Q: The target is a bacterial Spore coat protein U/FanG domain-containing protein, or one domain of it: MLAAAVAAVLLLADAPAHATAISKNFNATASVAAKCVMSNVGDLNFGAYDPVVANATTGLAGNTSFTLTCTRGSSPIISLSVANANFGQNIAGKRTMNNGTTSPAAGNFLSYDLFVPNGVGDSSTAAPSVAFWGDNTSGTSTFSPSVPTISAQTITIFGSVPPGQDVAVGSYTDSVTATVNF

The starting design is a 92-residue minibinder: MIISIPKELFKYGIPEPSEEYYYFEDENGNIVRARFVNAPDKKEGGKKRAFLDLIYVDKNKLVDDLFRVKYDKEKKKFIAKGEDKTVELKLI

Co-folded model of the target and the binder:
Amino acid sequence: MLAAAVAAVLLLADAPAHATAISKNFNATASVAAKCVMSNVGDLNFGAYDPVVANATTGLAGNTSFTLTCTRGSSPIISLSVANANFGQNIAGKRTMNNGTTSPAAGNFLSYDLFVPNGVGDSSTAAPSVAFWGDNTSGTSTFSPSVPTISAQTITIFGSVPPGQDVAVGSYTDSVTATVNF
Amino acid sequence: MIISIPKELFKYGIPEPSEEYYYFEDENGNIVRARFVNAPDKKEGGKKRAFLDLIYVDKNKLVDDLFRVKYDKEKKKFIAKGEDKTVELKLI
């Protein structure tokens, strides 16, 4: 009659002599600041303005652009300057170009407008709005591009020279500063 | 931003020319900006008459043109007639 062997169930503590590990942690840290980089803004060249025939009742449209690259999560606000000697020379709250003759003022200032785009993109992708682009003064608005990324975005500036302006022969210029606040 | 103005300004017909731009809505709900101007009318021998300097977007293009203007009291709308286009406008 075989007696059942009482197995000694006492486990020898296994010595994991080969797989001993010591671990320490360290923290990796970095910071990302809000930053924007803008290209030069292309000059806005409207070309020839003919208030007698071609532009008697039809405005002269033009556009230009620049690129904007911002860190994700920045909130850029883009303004166009209005504070200069040309602003309001014909109509309060409207831009002018001058021909270099400012006295007399009449006939030497050509009114024009700059418009907020409805989005980012070139002139074939972005649509203009009817809002005057400026600095939130004098009935103007600023532009806030949606959701910036580190991918460069094209920002289009749409402009128009209103029809039928009685201005002298000459070359007309104005200087506008584009500013990105981030 | 759309700035609303009192409709009382327009109940007596075409306002006097001004430097003020107003917001209008066309039949399709598009926003239009305009001011009332007097300009020479070449079809009238260069005599000055009332126009609307109308700023709007058409197929992603900005338009800034002079339109002959009338007010339709029954519709409570401005009728702006250009060379090839007629636009019905409601003041916002």

Where do they meet?

A: The site includes target strand residues such as D113, F115 and S160, and loop residues such as T57 to G59, I91, K94, A127 to V130, F132, P162 and P163. All structures here, and all gains, losses and ties, are computed rather than measured. Each variant is compared with the parent, the best design so far.

Q: On the binder's fifth strand, D64 hydrogen-bonds to target S160, touches P162, pairs backbones with G59 and lies near D113. What does D64N do?

A: The variant is a better predicted binder and becomes the parent. N64 retains only the backbone pairing. Removing a negative charge beside the target's acidic D113 probably outweighs the lost contacts.

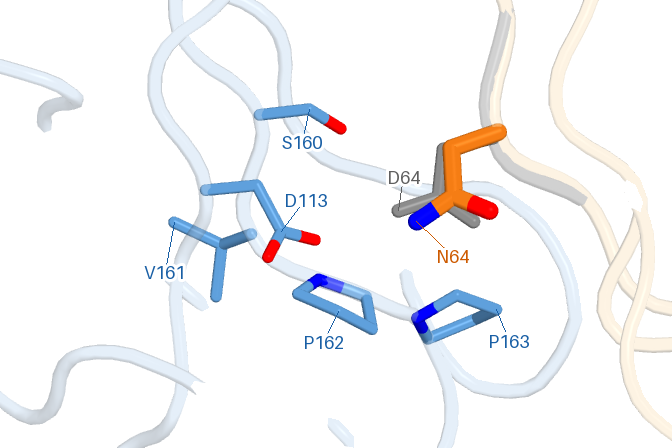
D64N near target D113, S160 and P162, with the old side chain gray, the new one orange and target residues blue. Throughout, dashed lines are the polar contacts of just the one model drawn; a bond that most other predictions lack is treated as absent in the text.

Q: And D41S, on the third strand, where the aspartate has no stable target contact?

A: It scores level with the parent, which stays. Serine makes no lasting contact either.

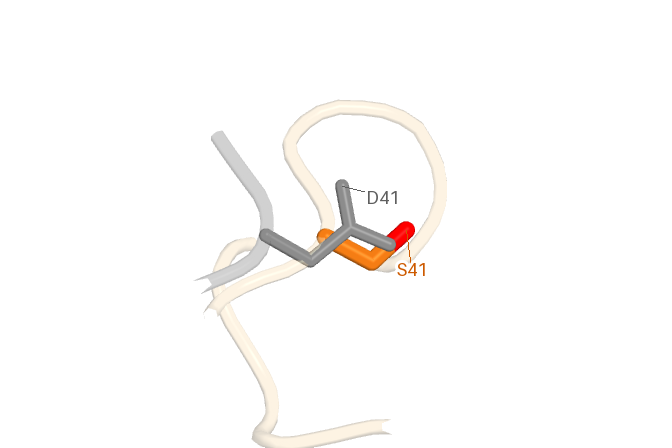
D41S, with no target residue close enough to draw.

Q: Binder loop residue K42 hydrogen-bonds to the backbone of target V52. How does K42F fare?

A: It comes out behind in the prediction. Phenylalanine cannot form that bond and finds no steady partner, possibly leaving a greasy ring exposed.

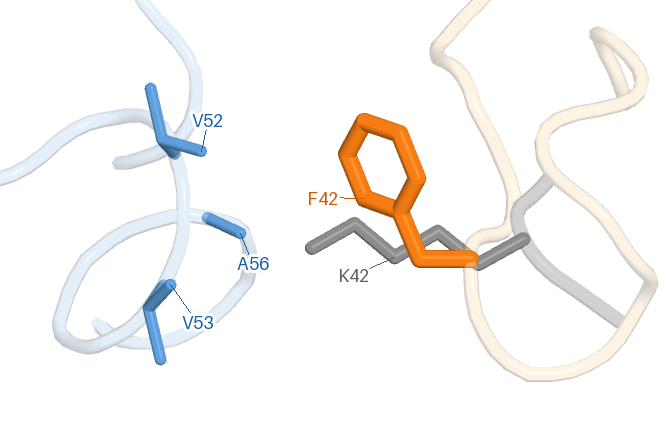
K42F near target V52, V53 and A56.

Q: What about N64W, where asparagine just pairs backbones with target G59?

A: The prediction is about even, so N64 stays. Tryptophan keeps the pairing and reaches target K94, Y112, D113, F115, S160 and P162, while binder Y21 loses its hydrogen bond to K94. More contact need not mean a better design.

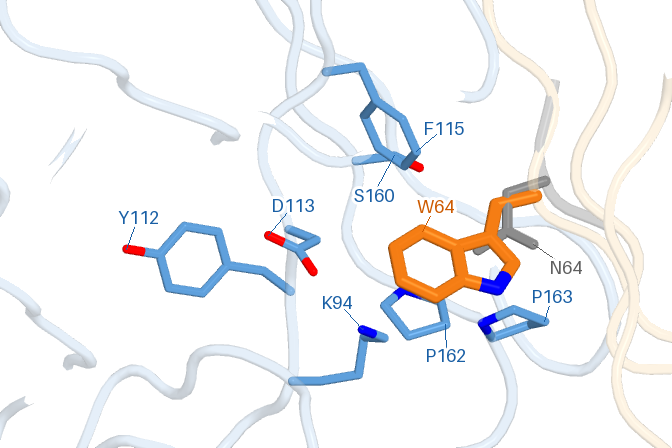
N64W among target K94, Y112, D113, F115, S160 and P162.

Q: In the parent's third strand, R33 rests on target V130 and F132 and hydrogen-bonds to the V130 backbone. What follows from R33Y?

A: This variant is expected to be a weaker binder. Tyrosine touches both residues but loses the hydrogen bond, and the bond from binder Y21 to target K94 goes too. Either loss could contribute.

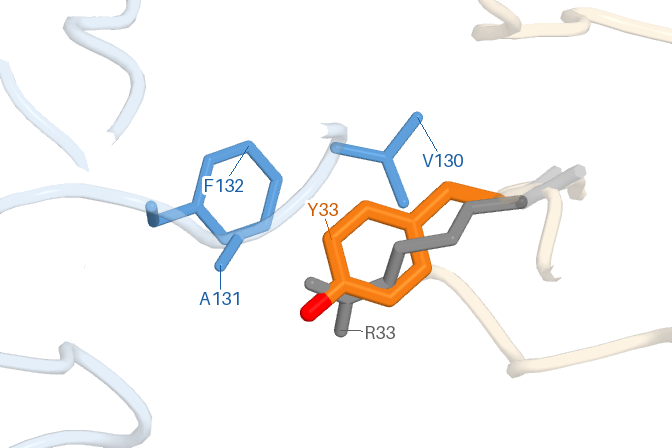
R33Y beside target V130 and F132.

Q: L66, on the fifth strand, pairs backbones with target T57 and lies against T57 and P163. What happens with L66A?

A: It scores below the parent. Alanine preserves the T57 contacts but no longer reaches P163, suggesting that leucine's nonpolar bulk is useful here.

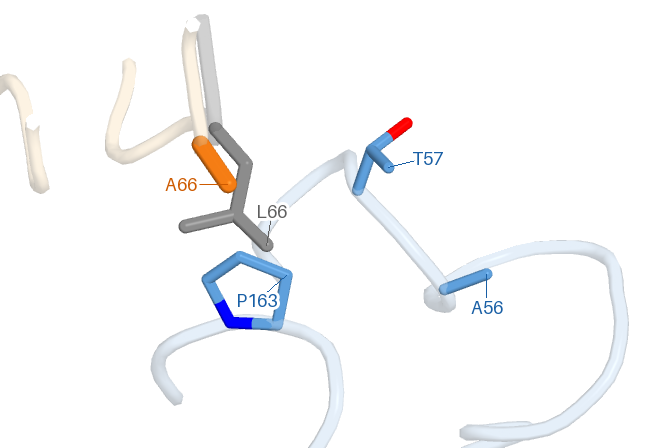
L66A near target T57 and P163.

Q: How about K42S, replacing the lysine bonded to target V52?

A: Predicted binding is essentially unchanged, and the parent stands. Serine also loses the bond, so the setback with K42F more likely stems from phenylalanine itself.

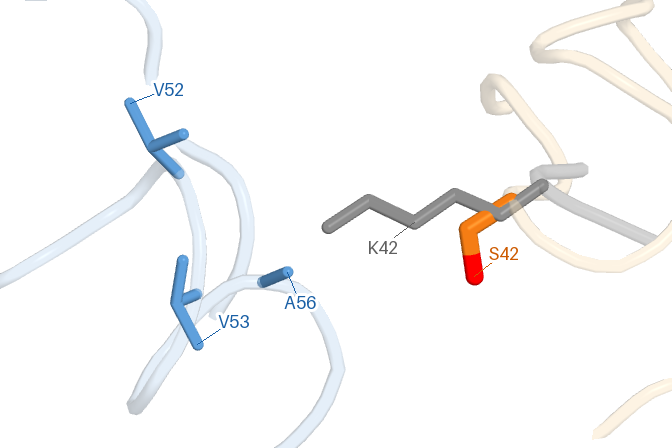
K42S near target V52, V53 and A56.

Q: Binder loop residue N60 touches target A127. What does N60H bring?

A: It ties with the parent and is not kept. Histidine adds target S124 and T125 and a hydrogen bond to the A126 backbone, while binder R35 loses touch with target I91. The additions bring no net benefit.

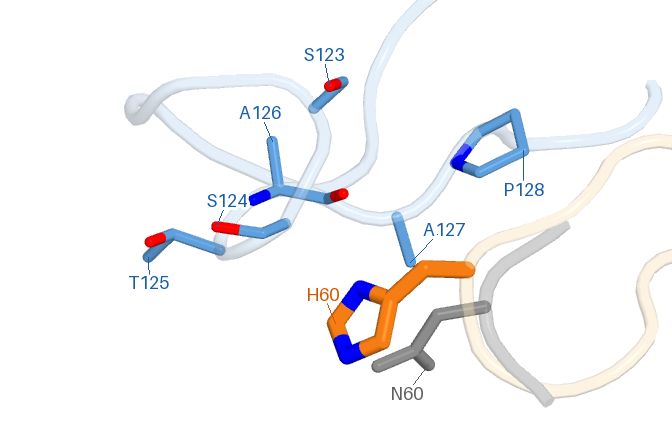
N60H along target S123 to P128.

Q: What of L66I, an isomer in place of the leucine against target T57 and P163?

A: It is a poorer predicted binder. The same contacts remain, so they don't explain the drop. Isoleucine branches closer to the backbone and may fit less comfortably.

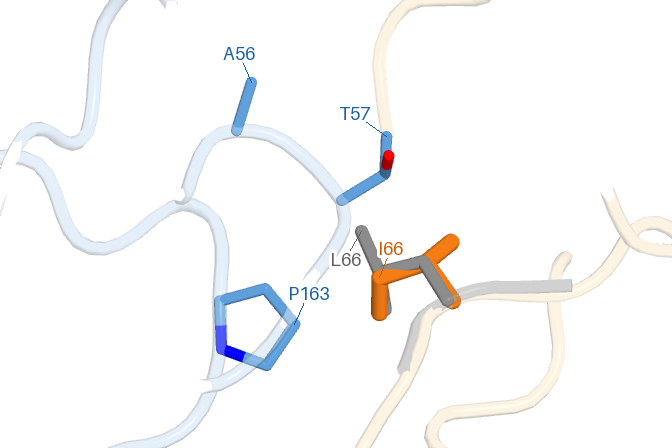
L66I near target T57 and P163.

Q: And R33L, at the arginine that covers target V130 and F132 and bonds to the V130 backbone?

A: The variant falls behind in the prediction. Leucine keeps the packing but, like tyrosine, loses both that bond and the one from binder Y21 to target K94. Hydrophobic contact alone seems not to replace arginine.

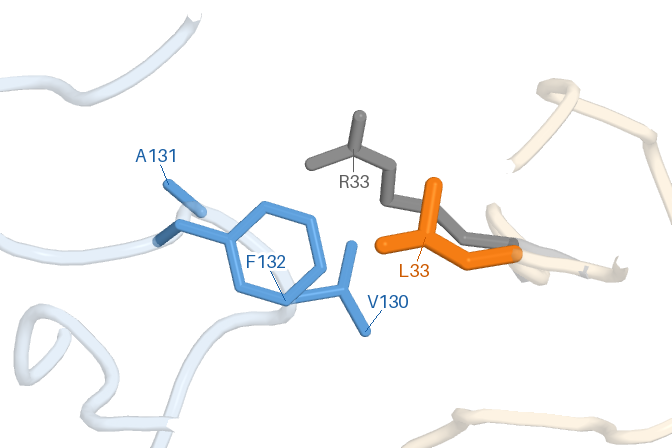
R33L beside target V130 and F132.

Q: L62, on the fifth strand, sits against target F115 and P128. How does L62M do?

A: It is expected to be a stronger binder and becomes the parent, carrying N64 along. Methionine touches the same residues, and its flexible chain may fit them better. Elsewhere, binder E19, I31 and N64 gain contact with target I91, V130 and P162, respectively. The Y21 and R33 hydrogen bonds disappear, so neither is essential, and their loss may not fully explain the position 33 results.

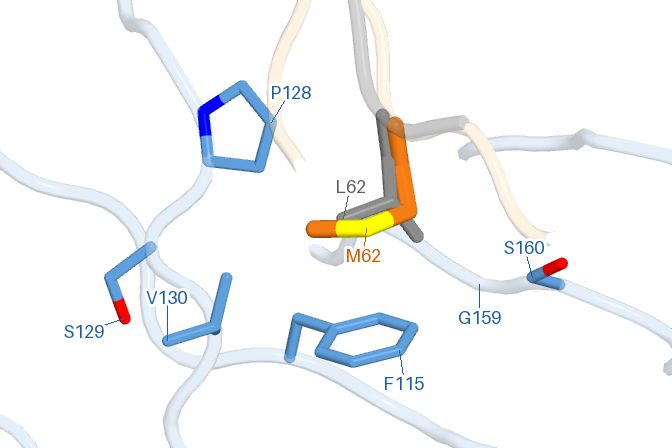
L62M near target F115, P128 and V130.

Q: What does L66N do in this parent, where leucine still meets target T57 and P163?

A: It scores far below the parent. Asparagine keeps the backbone pairing and both neighbors, but a polar amide probably makes a poor partner for the nonpolar proline ring.

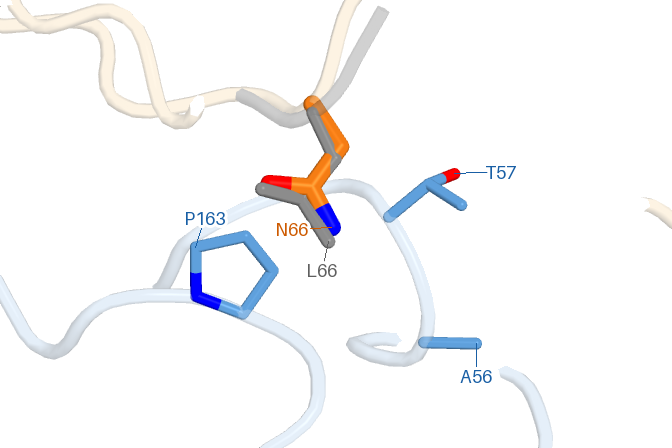
L66N near target T57 and P163.

Q: Binder loop residue E83 only grazes target T57 and T58. What about E83D?

A: The prediction hardly moves, and E83 stays. The shorter aspartate has no stable contact, so that light touch appears to matter little.

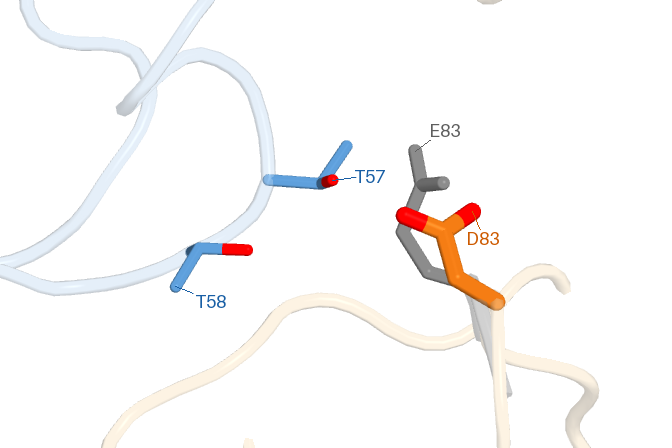
E83D near target T57 and T58.

Q: Y21, in a binder loop, now leans on target F132. What comes of Y21W?

A: It is a poorer predicted binder. Tryptophan meets target K94 instead, and binder E19 loses contact with target I91. The larger ring may be unable to sit where tyrosine meets F132.

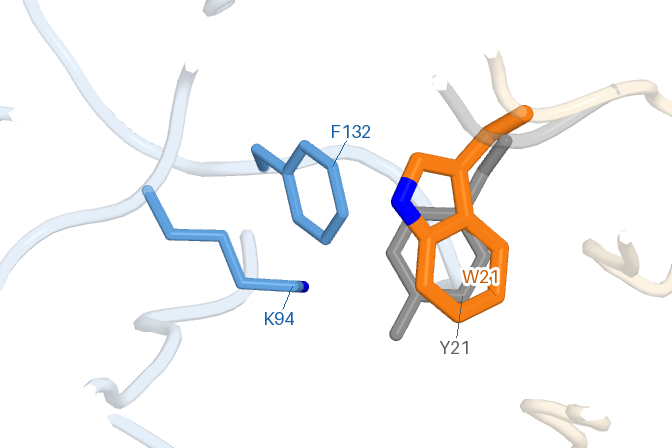
Y21W near target K94 and F132.

Q: On the fourth strand, V57 contacts target P128 and S129. And V57P?

A: It comes out far behind in the prediction. Proline touches target V130 instead, and binder N60 loses target A127. Lacking a backbone NH, proline probably distorts the strand and the following loop.

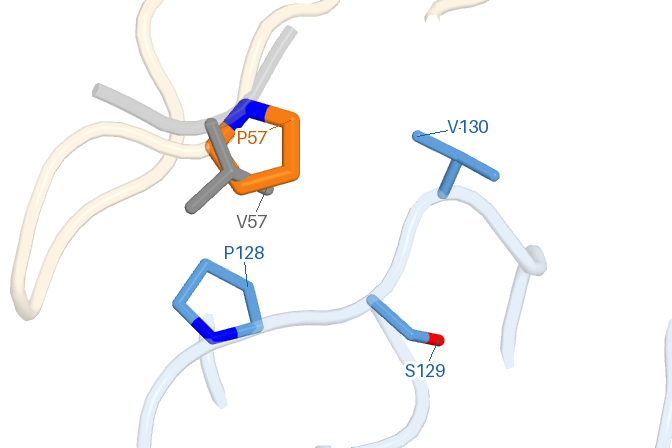
V57P beside target P128, S129 and V130.

Q: What happens with M62N, where methionine lies against target F115 and P128?

A: The variant is expected to be a much weaker binder. Its placement is too uncertain to read contacts from. Leucine and methionine both serve here, so a short polar side chain probably leaves this hydrophobic patch poorly covered.

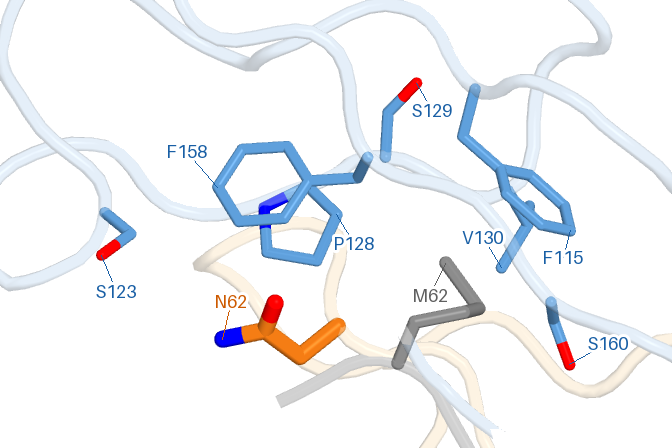
M62N laid onto the parent's pose, near target F115, P128 and V130.

Q: N64 pairs backbones with target G59 and now touches P162. How does N64Y fare?

A: It scores far below the parent, with no reliable pose. Tryptophan was tolerated in the earlier parent, so size alone is an unlikely explanation, and the cause remains unclear.

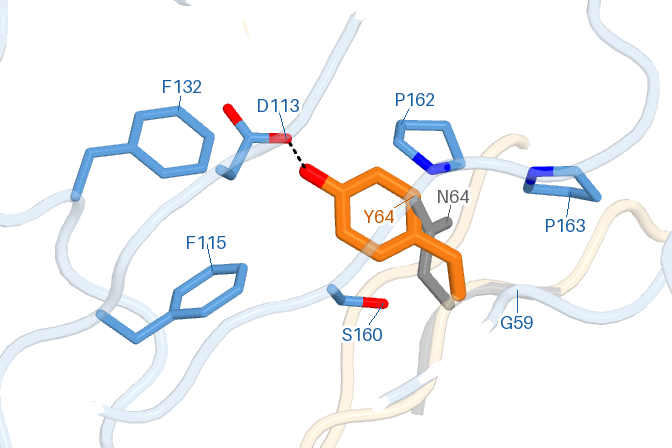
N64Y near target G59, D113, F115 and P162.

Q: Which design is best overall?

A: The one carrying D64N and L62M. It is a far better predicted binder than the start, with a confidently modelled interface: MIISIPKELFKYGIPEPSEEYYYFEDENGNIVRARFVNAPDKKEGGKKRAFLDLIYVDKNKMVNDLFRVKYDKEKKKFIAKGEDKTVELKLI

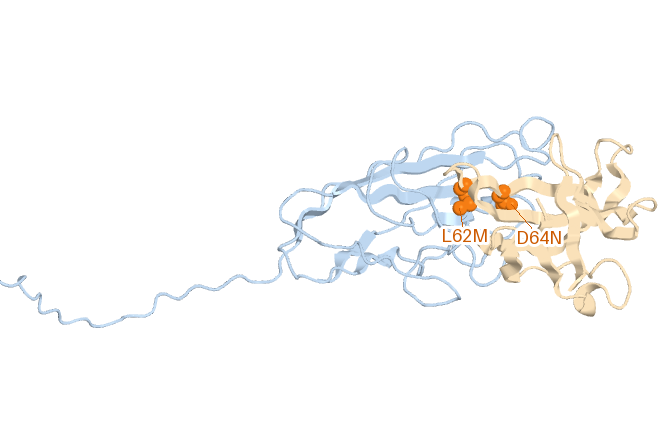
The final complex, with the target pale blue, the binder pale orange and the substituted side chains as orange spheres.

Q: What does this target want from a binder?

A: The predictions favor a strand whose backbone pairs with target G59 and T57 through binder positions 64 and 66, with nonpolar side chains facing the hydrophobic surface alongside. Position 62 does best with methionine against target F115 and P128, and position 66 with leucine against P163. Neutral asparagine suits position 64, near the target's acidic D113.

Around that strand, they favor keeping binder V57 on target P128 and S129, R33 across V130 and F132, and Y21 on F132. Binder I55 also covers F115 and F132, though it is untested.

They disfavor aspartate or tyrosine at 64, asparagine at 62 or 66, alanine or isoleucine at 66, proline at 57, tyrosine or leucine at 33, tryptophan at 21 and phenylalanine at 42. Small polar substitutions at 41, 42 and 83 make little difference, and extra contacts alone do not reliably improve predicted binding.